The target is an anti-sigma factor antagonist from the bacterial family Micromonosporaceae. Its binding site spans helices and adjoining loops, where an exposed phenylalanine and several leucines form a hydrophobic surface, interrupted by serines and bordered by charged side chains.

The target sequence is: MTEQPATSLDRDDGTVTVRLHGEVDVLTVDEVRMALAEAIRSRPASVVVDLADLTFIDSTGLGAIVFGFQRAREADIAFALARPPAGIHRLLVLSGVLEVIKLSA

The starting design is a helical minibinder of 94 residues: SEAEYRAAARALTRELIDAPDDGIVDVVARLMAVFMAHVKDVDEDDDDELFDEELDIEIGIFERLAAQAGDVSPSVRRDLAELREFRRRRRRRR

Backbone model:
């Protein structure tokens, strides 16, 4: 059986982009944590979490993103979110995540 | 149960993602009630990083709702204080 991965990574000139796909919840959050850890382990200048294809995220998923941000900060790696769909953007505002993590253009 | 919590929390989160601004307060209040019931079954001494991250996110959502509403009900204020204390106790256990 083949399932679409919840994450994909793209590396370009010192930036690692971690794209989240579909739904992030308890079933998929470990894949997200592993992708962020891999991105940070490669010691890029920056990590961008691209949310354009994300359709659902809950507090578990948001927590994993904040955890990744904390790890990146400890490693002196820039960390930003990008392209949240409107509903996801509302959750980011409501949760206070955007007070801690920058939203990239 | 865990499964019941996850199903209820998922449905309410979907409502937050999809809902217009009207009714956000009610949805968050219902999410708070579901989360409070779940927390009572959580082992306070359990070393669970994912739960602690989830707890921080939920408290943040509830705090922002309380700030926007201005004058929240006594039960919401009480529940939020209880969650903050619960988080504080987990953080102090070393």
């Amino acid at each position: 059986m083949t399932e679409q991965p919840a994450t994909s990574l793209d590396r370009d000139d010192g930036t690692v982009t971690v794209r989240l796909h579909g739904e992030v919840d308890v079933l998929t959050v470990d894949e997200v944590r592993m992708a962020l850890a891999e991105a940070i382990r490669s010691r890029p200048a920056s990590v961008v979490v691209d949310l354009a294809d994300l359709t659902f995220i809950d507090s578990t998923g948001l927590g994993a993103i904040v955890f990744g941000f904390q790890r990146a900060r400890e490693a002196d790696i820039a960390f930003a979110l990008a392209r949240p769909p409107a509903g996801i953007h509302r959750l980011l505002v409501l949760s206070g995540v955007l007070e801690v993590i920058k939203l990239s253009a | 149960s865990e499964a019941e919590y996850r199903a209820a929390a998922r449905a309410l989160t979907r409502e937050l993602i999809d809902a217009p601004d009207d009714g956000i307060v009610d949805v968050v209040a219902r999410l708070m009630a579901v989360f409070m019931a779940h927390v009572k079954d959580v082992d306070e001494d359990d070393d669970d990083e994912l739960f602690d991250e989830e707890l921080d996110i939920e408290i943040g959502i509830f705090e922002r709702l309380a700030a926007q509403a201005g004058d929240v009900s006594p039960s919401v204020r009480r529940d939020l204080a209880e969650l903050r204390e619960f988080r504080r106790r987990r953080r102090r256990r070393r």

All structures and outcomes described here are computed, so statements about binding express the predicted quality of the interface and have not been tested experimentally.

The binder initially engages the site mainly through its first helix, which covers target Phe56, and its third, which runs past target Ser59 and Ser95. Each candidate derives from the parent sequence, meaning the best design so far, and is compared with it. Changes are carried forward only when a candidate ranks higher. Residues belong to the binder unless identified as the target's.

The first candidate combines Glu54→Arg with Arg64→Lys, both in the third helix, and ranks lower. Arg54 still rests against target Ser59 and adds target Thr60. Lys64 keeps the salt bridge to target Glu99 while shifting from target Gly96 to target Val93 and Leu94. Elsewhere, Glu49 loses its bridge to target Arg33. The charge reversal at position 54 may be unfavorable, but it is not tested alone.

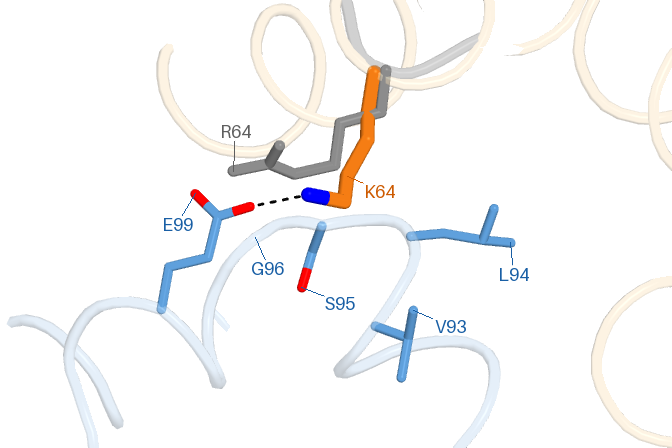
Arg64→Lys near target Leu94, Gly96 and Glu99, with the old side chain gray, the new one orange and target residues blue. Each close-up shows one of several predicted models, with close polar atoms joined by dashes; the text goes by what most predictions agree on, which may be fewer bonds.

With Thr13→Arg and Ile61→Arg, predicted binding is greatly reduced. In the parent sequence, Thr13 of the first helix lies against target Phe56 and Asp58, and Ile61 of the third against target Leu94 and Ser95. The candidate cannot be placed reliably, plausibly because long, charged side chains fit poorly at these packed positions.

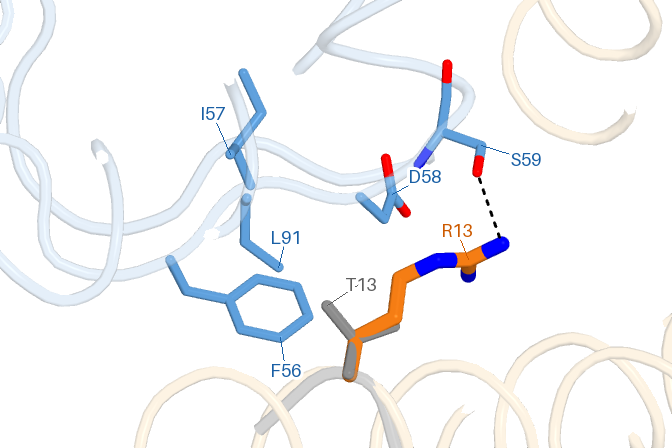
Thr13→Arg beside target Phe56, Asp58 and Leu91.

Gly60→Ser together with Ile61→Leu leaves predicted binding essentially unchanged. Where glycine only grazes the target, Ser60 forms a hydrogen bond to the backbone of target Ser95. Leu61 retains target Leu94 but gives up target Ser95, and packing shifts elsewhere along the third helix. Gains and losses may cancel.

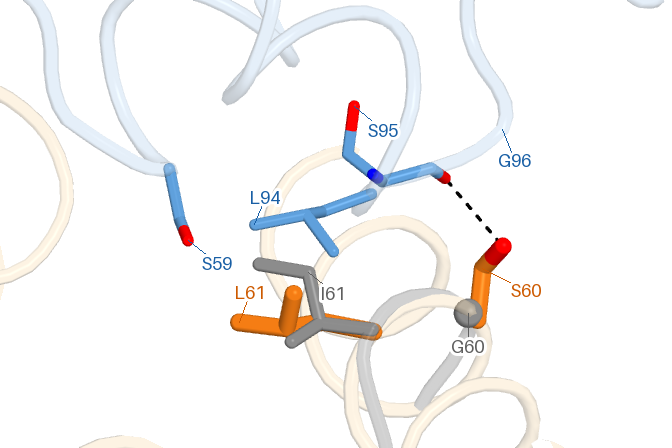
Gly60→Ser and Ile61→Leu with target Ser59, Leu94 and Ser95.

A candidate bearing Thr13→Ile, Ala19→Glu and Ile61→Tyr is strongly disfavored by the calculation. It enlarges two packed side chains and alters the loop residue whose backbone bonds to target Arg90. No dependable model of the complex results, so crowding at position 13 or 61 is only a conjecture.

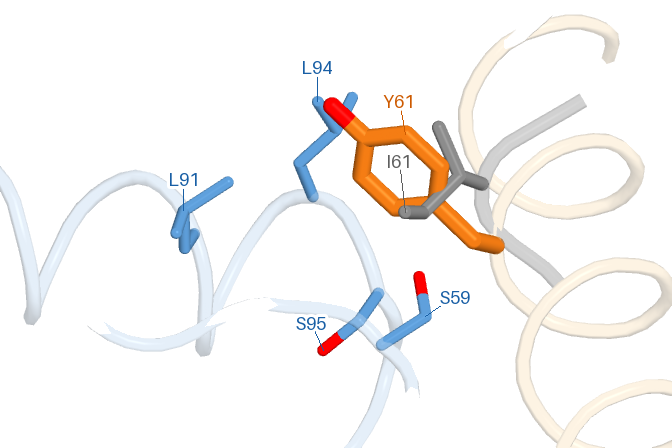
Ile61→Tyr, superimposed on the pose of the parent sequence, near target Leu91, Leu94 and Ser95.

The third-helix pair Glu53→Ile and Ile57→Trp ranks far lower. Glu53 bridges to target Arg33 and touches target Gly63 and Phe67, whereas Ile53 finds no lasting partner. Trp57 keeps target Leu62 but exchanges target Ser59 and Gly63 for target Ser95 and Val97. Glu49 and Glu58 also lose polar contacts, suggesting that the bulky indole may disturb the seating of the helix.

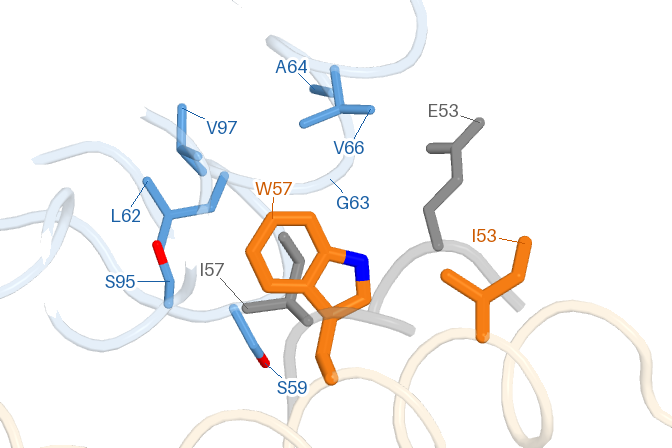
Glu53→Ile and Ile57→Trp among target Ser59, Leu62, Gly63, Ser95 and Val97.

With Arg10→His and Ile61→Trp, the binder is predicted to bind much more weakly. Arg10, in the first helix, forms salt bridges to target Glu23 and Asp25 while leaning on target Phe56. The shorter, largely neutral histidine preserves only the aromatic contact. Trp61 meets the same target residues as isoleucine, and Glu49 loses its bridge to target Arg33. Both lost charge pairing and added bulk could contribute.

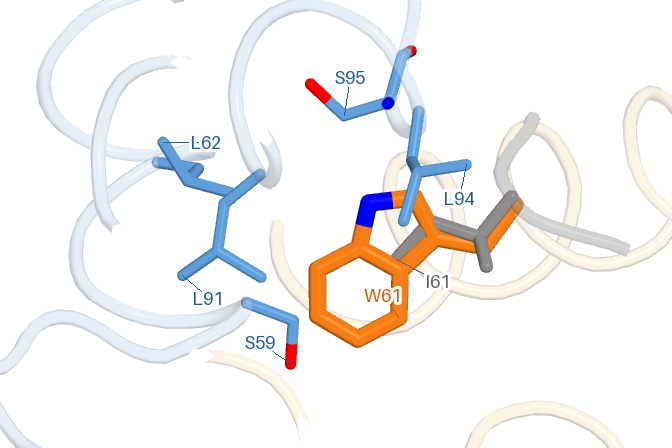
Ile61→Trp alongside target Leu91, Leu94 and Ser95.

Arg10→Ala with Asp18→Thr is inferior by the score. Alanine forfeits both salt bridges and scarcely reaches target Phe56, while position 18, at the end of the same helix, stays marginal to target Arg90. Hydrogen bonds from Arg14 to target Thr55 and from the Ile17 backbone to target Arg90 also disappear, consistent with Arg10 helping to anchor the helix.

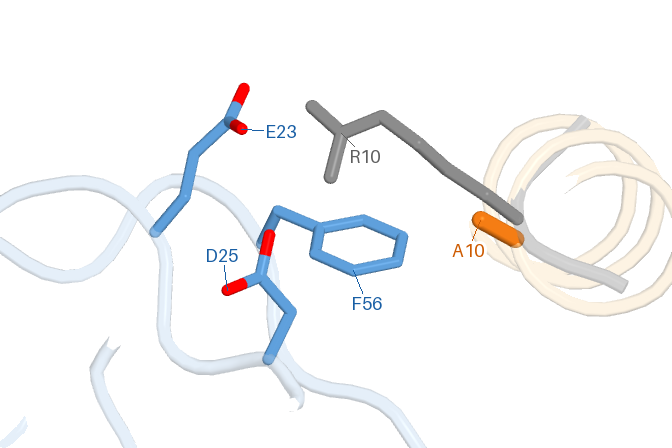
Arg10→Ala opposite target Glu23, Asp25 and Phe56.

Pairing Arg10→His with Ile61→Val reduces predicted binding. His10 again lacks the salt bridges, and Val61 touches target Ser95 but no longer target Leu94. The penalty is smaller than when the same histidine accompanies Trp61, so in this background position 61 tolerates a small aliphatic side chain better than a large aromatic one.

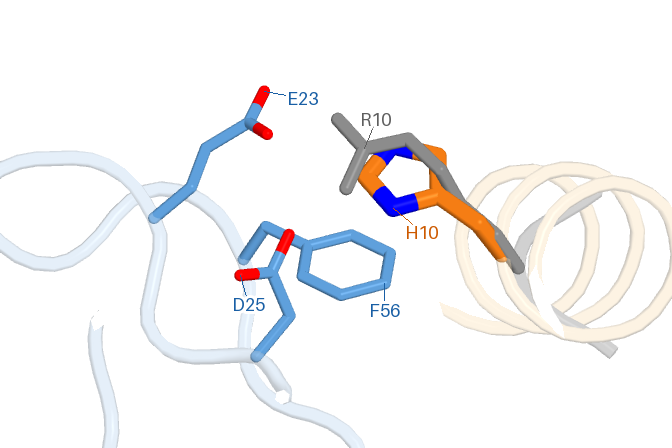
Arg10→His with target Glu23, Asp25 and Phe56.

In the second helix, Ile24→Trp and Val28→Trp give a candidate that ranks far lower. Trp24 adds target Leu94 to the existing contact with target Arg90, and Trp28 settles against that same leucine, which valine only brushes. These added contacts do not explain the result, although two large rings might strain the binder's own helical packing.

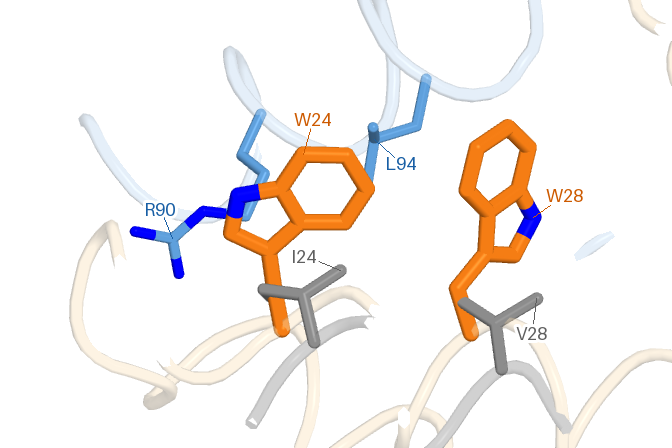
Ile24→Trp and Val28→Trp beside target Arg90 and Leu94.

Leu50→Lys combined with Arg64→Lys improves predicted binding, and both changes enter the parent sequence. Lys50, early in the third helix, lies against target Arg33 as leucine does, but its amino group also pairs with target Asp30. Lys64 maintains the bridge to target Glu99 and moves from target Gly96 to target Leu94. The new salt bridge is a plausible source of the gain, though neither change is isolated.

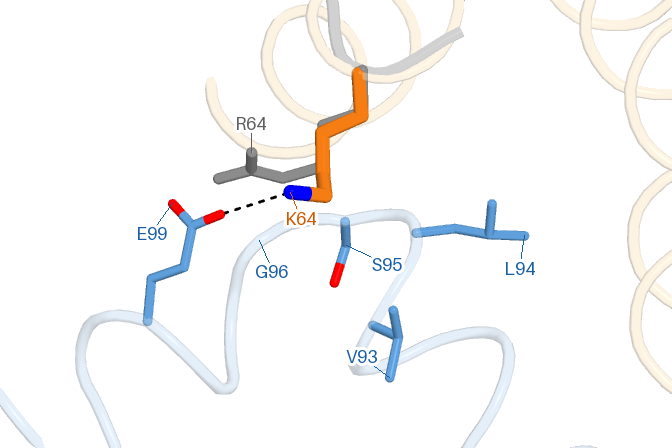
Arg64→Lys near target Leu94, Gly96 and Glu99.

The combination of Ile17→Met, Glu58→Asn and Gly60→Ser is favored by the calculation and becomes the parent sequence. Met17, in the first helix, stays on target Phe56, Gly87 and Leu91, giving up target Ile88 and a backbone bond to target Arg90. Asn58 preserves the hydrogen bond to target Ser59 without a charge, and Ser60 again bonds to the backbone of target Ser95. Meanwhile, Thr13 trades target Asp58 for target Leu91. Since Ser60 brings no net gain alongside Leu61, any benefit it offers appears to depend on the accompanying changes.

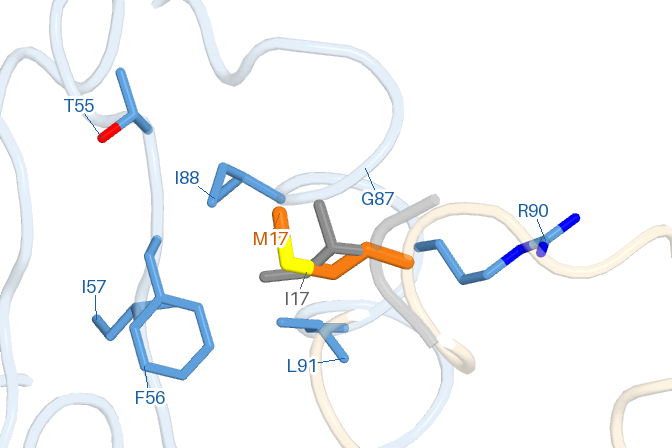
Ile17→Met among target Phe56, Gly87, Ile88 and Leu91.

Introducing Arg10→Ile, Ala19→Gln and Asn58→Ser sharply reduces predicted binding. The modelled placement is too uncertain for new contacts to be assigned. Isoleucine cannot replace the bridges to target Glu23 and Asp25, which fits the other results at position 10. The bonds from position 19 to target Arg90 and from position 58 to target Ser59 may also suffer.

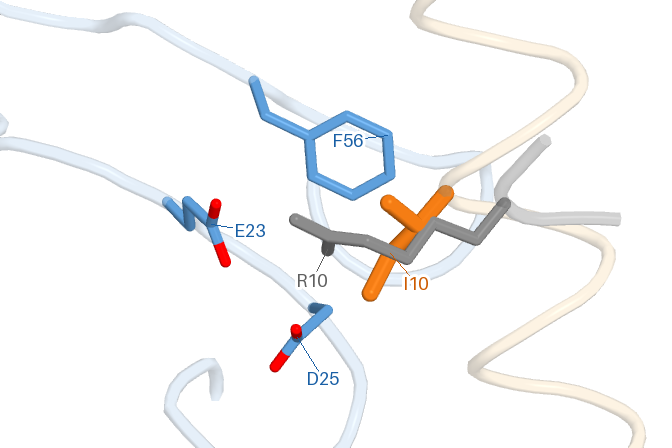
Arg10→Ile facing target Glu23, Asp25 and Phe56.

The candidate with Glu54→Asn and Asn58→His ranks lower. Asn54 adds a hydrogen bond to its packing against target Ser59, but His58 loses the bond to that serine and hardly contacts it. A bond from position 54 apparently does not substitute for one from position 58.

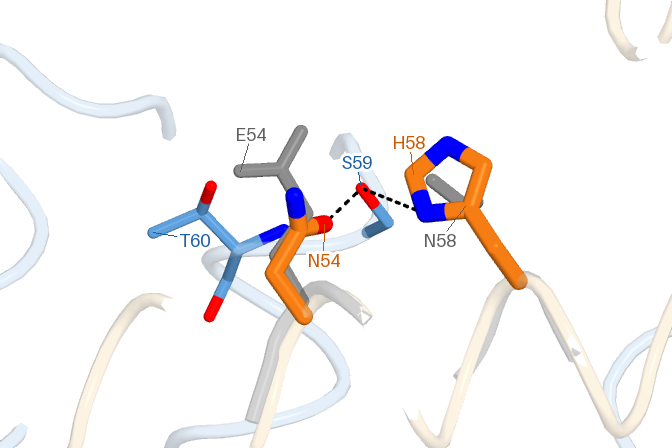
Glu54→Asn and Asn58→His beside target Ser59 and Thr60.

Glu49→Gln with Glu53→Gly yields a design predicted to bind more tightly, and both are carried forward. Glu49 is by now only loosely associated with target Arg33 and Phe67, whereas Gln49 forms a hydrogen bond to the arginine. Gly53 surrenders the salt bridge to target Arg33 and most of its packing, yet Lys50 gains close contact with target Val29 and Asp30. Removing the side chain may let this end of the third helix settle more favorably, room that the earlier isoleucine would not provide.

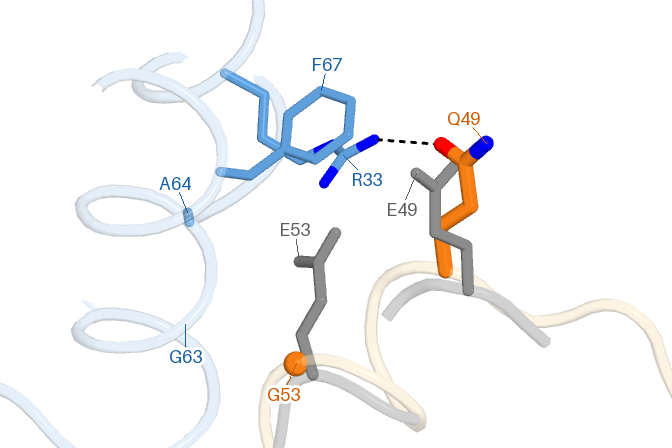
Glu49→Gln and Glu53→Gly with target Arg33, Gly63 and Phe67.

Predicted binding is essentially unchanged by Ile24→Val, Ala37→Pro and Lys64→Arg. The smaller Val24 keeps target Leu94 but releases target Arg90, which also loses its bond to the Leu16 backbone. Arg64 adds hydrogen bonds to the backbone of target Val93 and Leu94 while still pairing with target Glu99, perhaps offsetting those losses. Position 37, in the second helix, has no persistent target contact in either form.

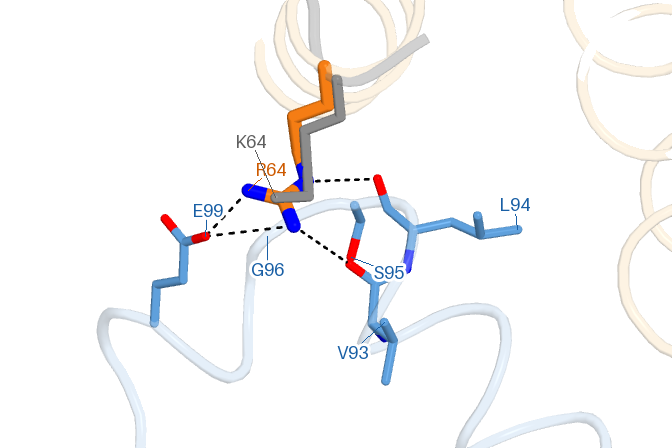
Lys64→Arg near target Val93, Leu94 and Glu99.

When Ile24→Val and Lys64→Arg are instead joined by Arg93→Ala, the candidate ranks about level with the parent sequence. Val24 again loses target Arg90, and Arg64 makes the same backbone bonds. Position 93, in the binder's fourth helix, stays off the interface. Additional hydrogen bonds evidently do not guarantee a higher rank.

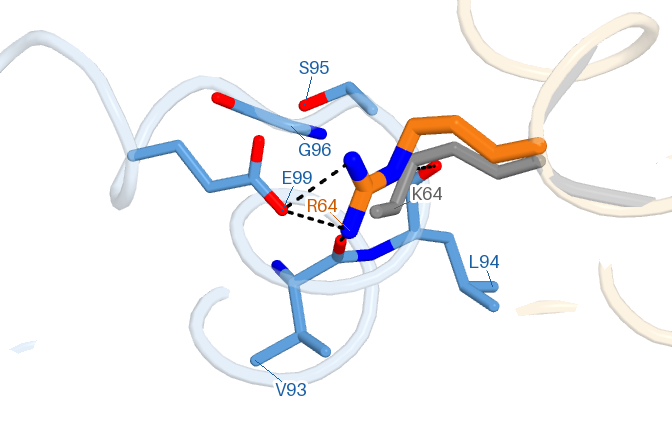
Lys64→Arg alongside target Val93, Leu94, Ser95, Gly96 and Glu99.

Val25→Ala and Ala69→Ser are together neither favored nor disfavored. These positions, in the second helix and a loop respectively, make no sustained contact with the target before or after, which probably accounts for the indifference.

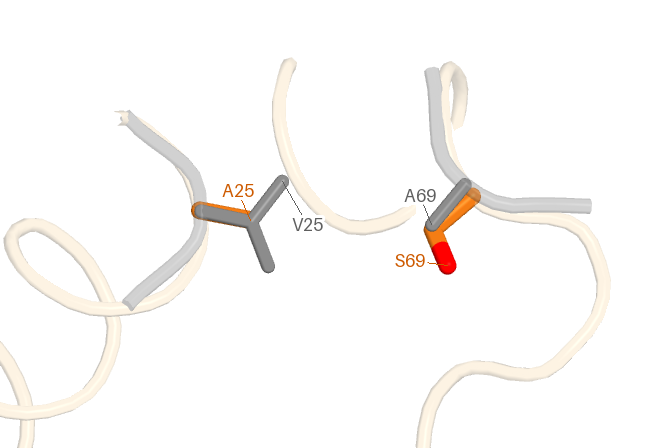
Val25→Ala and Ala69→Ser, with no target residue near enough to be shown.

A candidate carrying Ser1→Gly and Arg93→Ala is roughly equivalent by the score. The changes lie at opposite ends of the binder chain, where neither the old nor the new residues engage the target consistently.

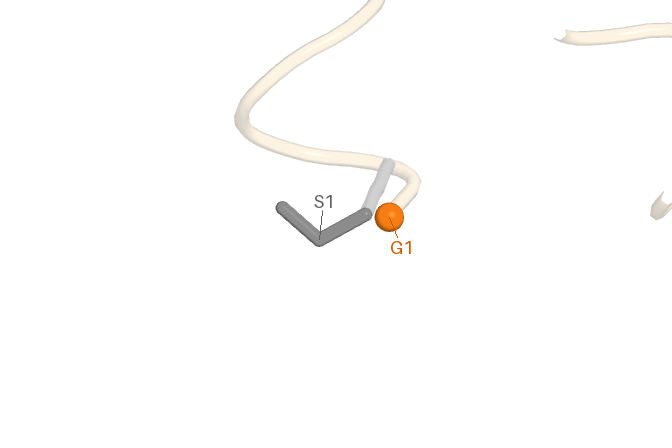
Ser1→Gly, with no target residue close enough to appear.

Gln49→Glu with Ser75→Glu leaves the rank about the same. Glu49 replaces the hydrogen bond to target Arg33 with a salt bridge and touches target Phe67, while position 75 in the fourth helix remains outside the interface. With Gly53 present, either an amide or an acid seems acceptable at position 49, hinting that the glycine matters more to the earlier gain.

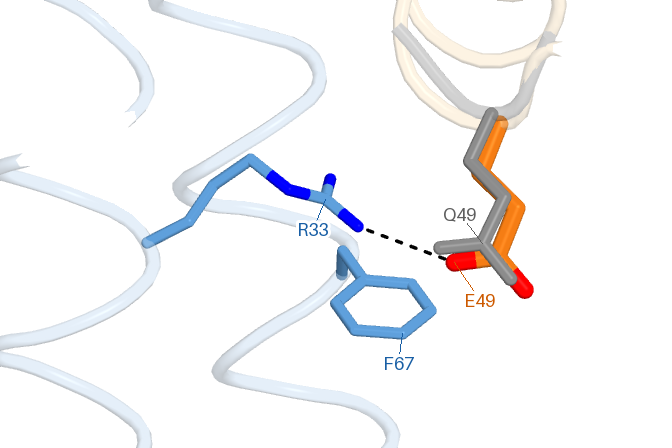
Gln49→Glu beside target Arg33 and Phe67.

The best design overall carries Ile17→Met, Glu49→Gln, Leu50→Lys, Glu53→Gly, Glu58→Asn, Gly60→Ser and Arg64→Lys. It ranks far higher than the starting design, and its interface is predicted with confidence.

Its sequence is: SEAEYRAAARALTRELMDAPDDGIVDVVARLMAVFMAHVKDVDEDDDDQKFDGELDINISIFEKLAAQAGDVSPSVRRDLAELREFRRRRRRRR

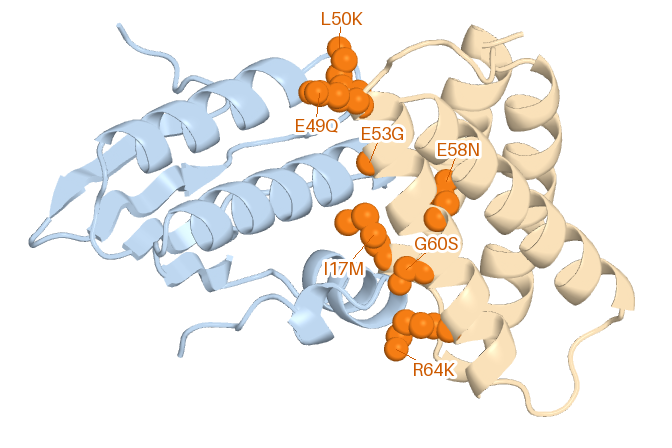
The whole final complex, with the target pale blue, the binder pale orange and side chains that differ from the start as orange spheres.

Against this target, the predictions favor a binder that covers the hydrophobic surface with moderately sized side chains and complements the surrounding charges. On the first helix, Arg10 pairs with target Glu23 and Asp25, supported by Arg14, while Thr13, Leu16 and Met17 together cover target Phe56 and Leu91. Target Arg90 is held by the backbone at positions 16 and 19, the acidic Asp21 and the aliphatic Ile24.

Along the third helix, the favored arrangement has glutamine or glutamate at position 49 for target Arg33, lysine at 50 for target Asp30, and glycine at 53. It continues with isoleucine at 57, a hydrogen-bonding asparagine at 58 for target Ser59, serine at 60 for the backbone of target Ser95, isoleucine or leucine at 61, and lysine or arginine at 64 for target Glu99. The calculation disfavors candidates that replace Arg10, enlarge Thr13, alter Glu54, put arginine at 61, or introduce large aromatic rings at 24, 28, 57 or 61. Because the changes are made in groups, these preferences are best supported in the combinations described.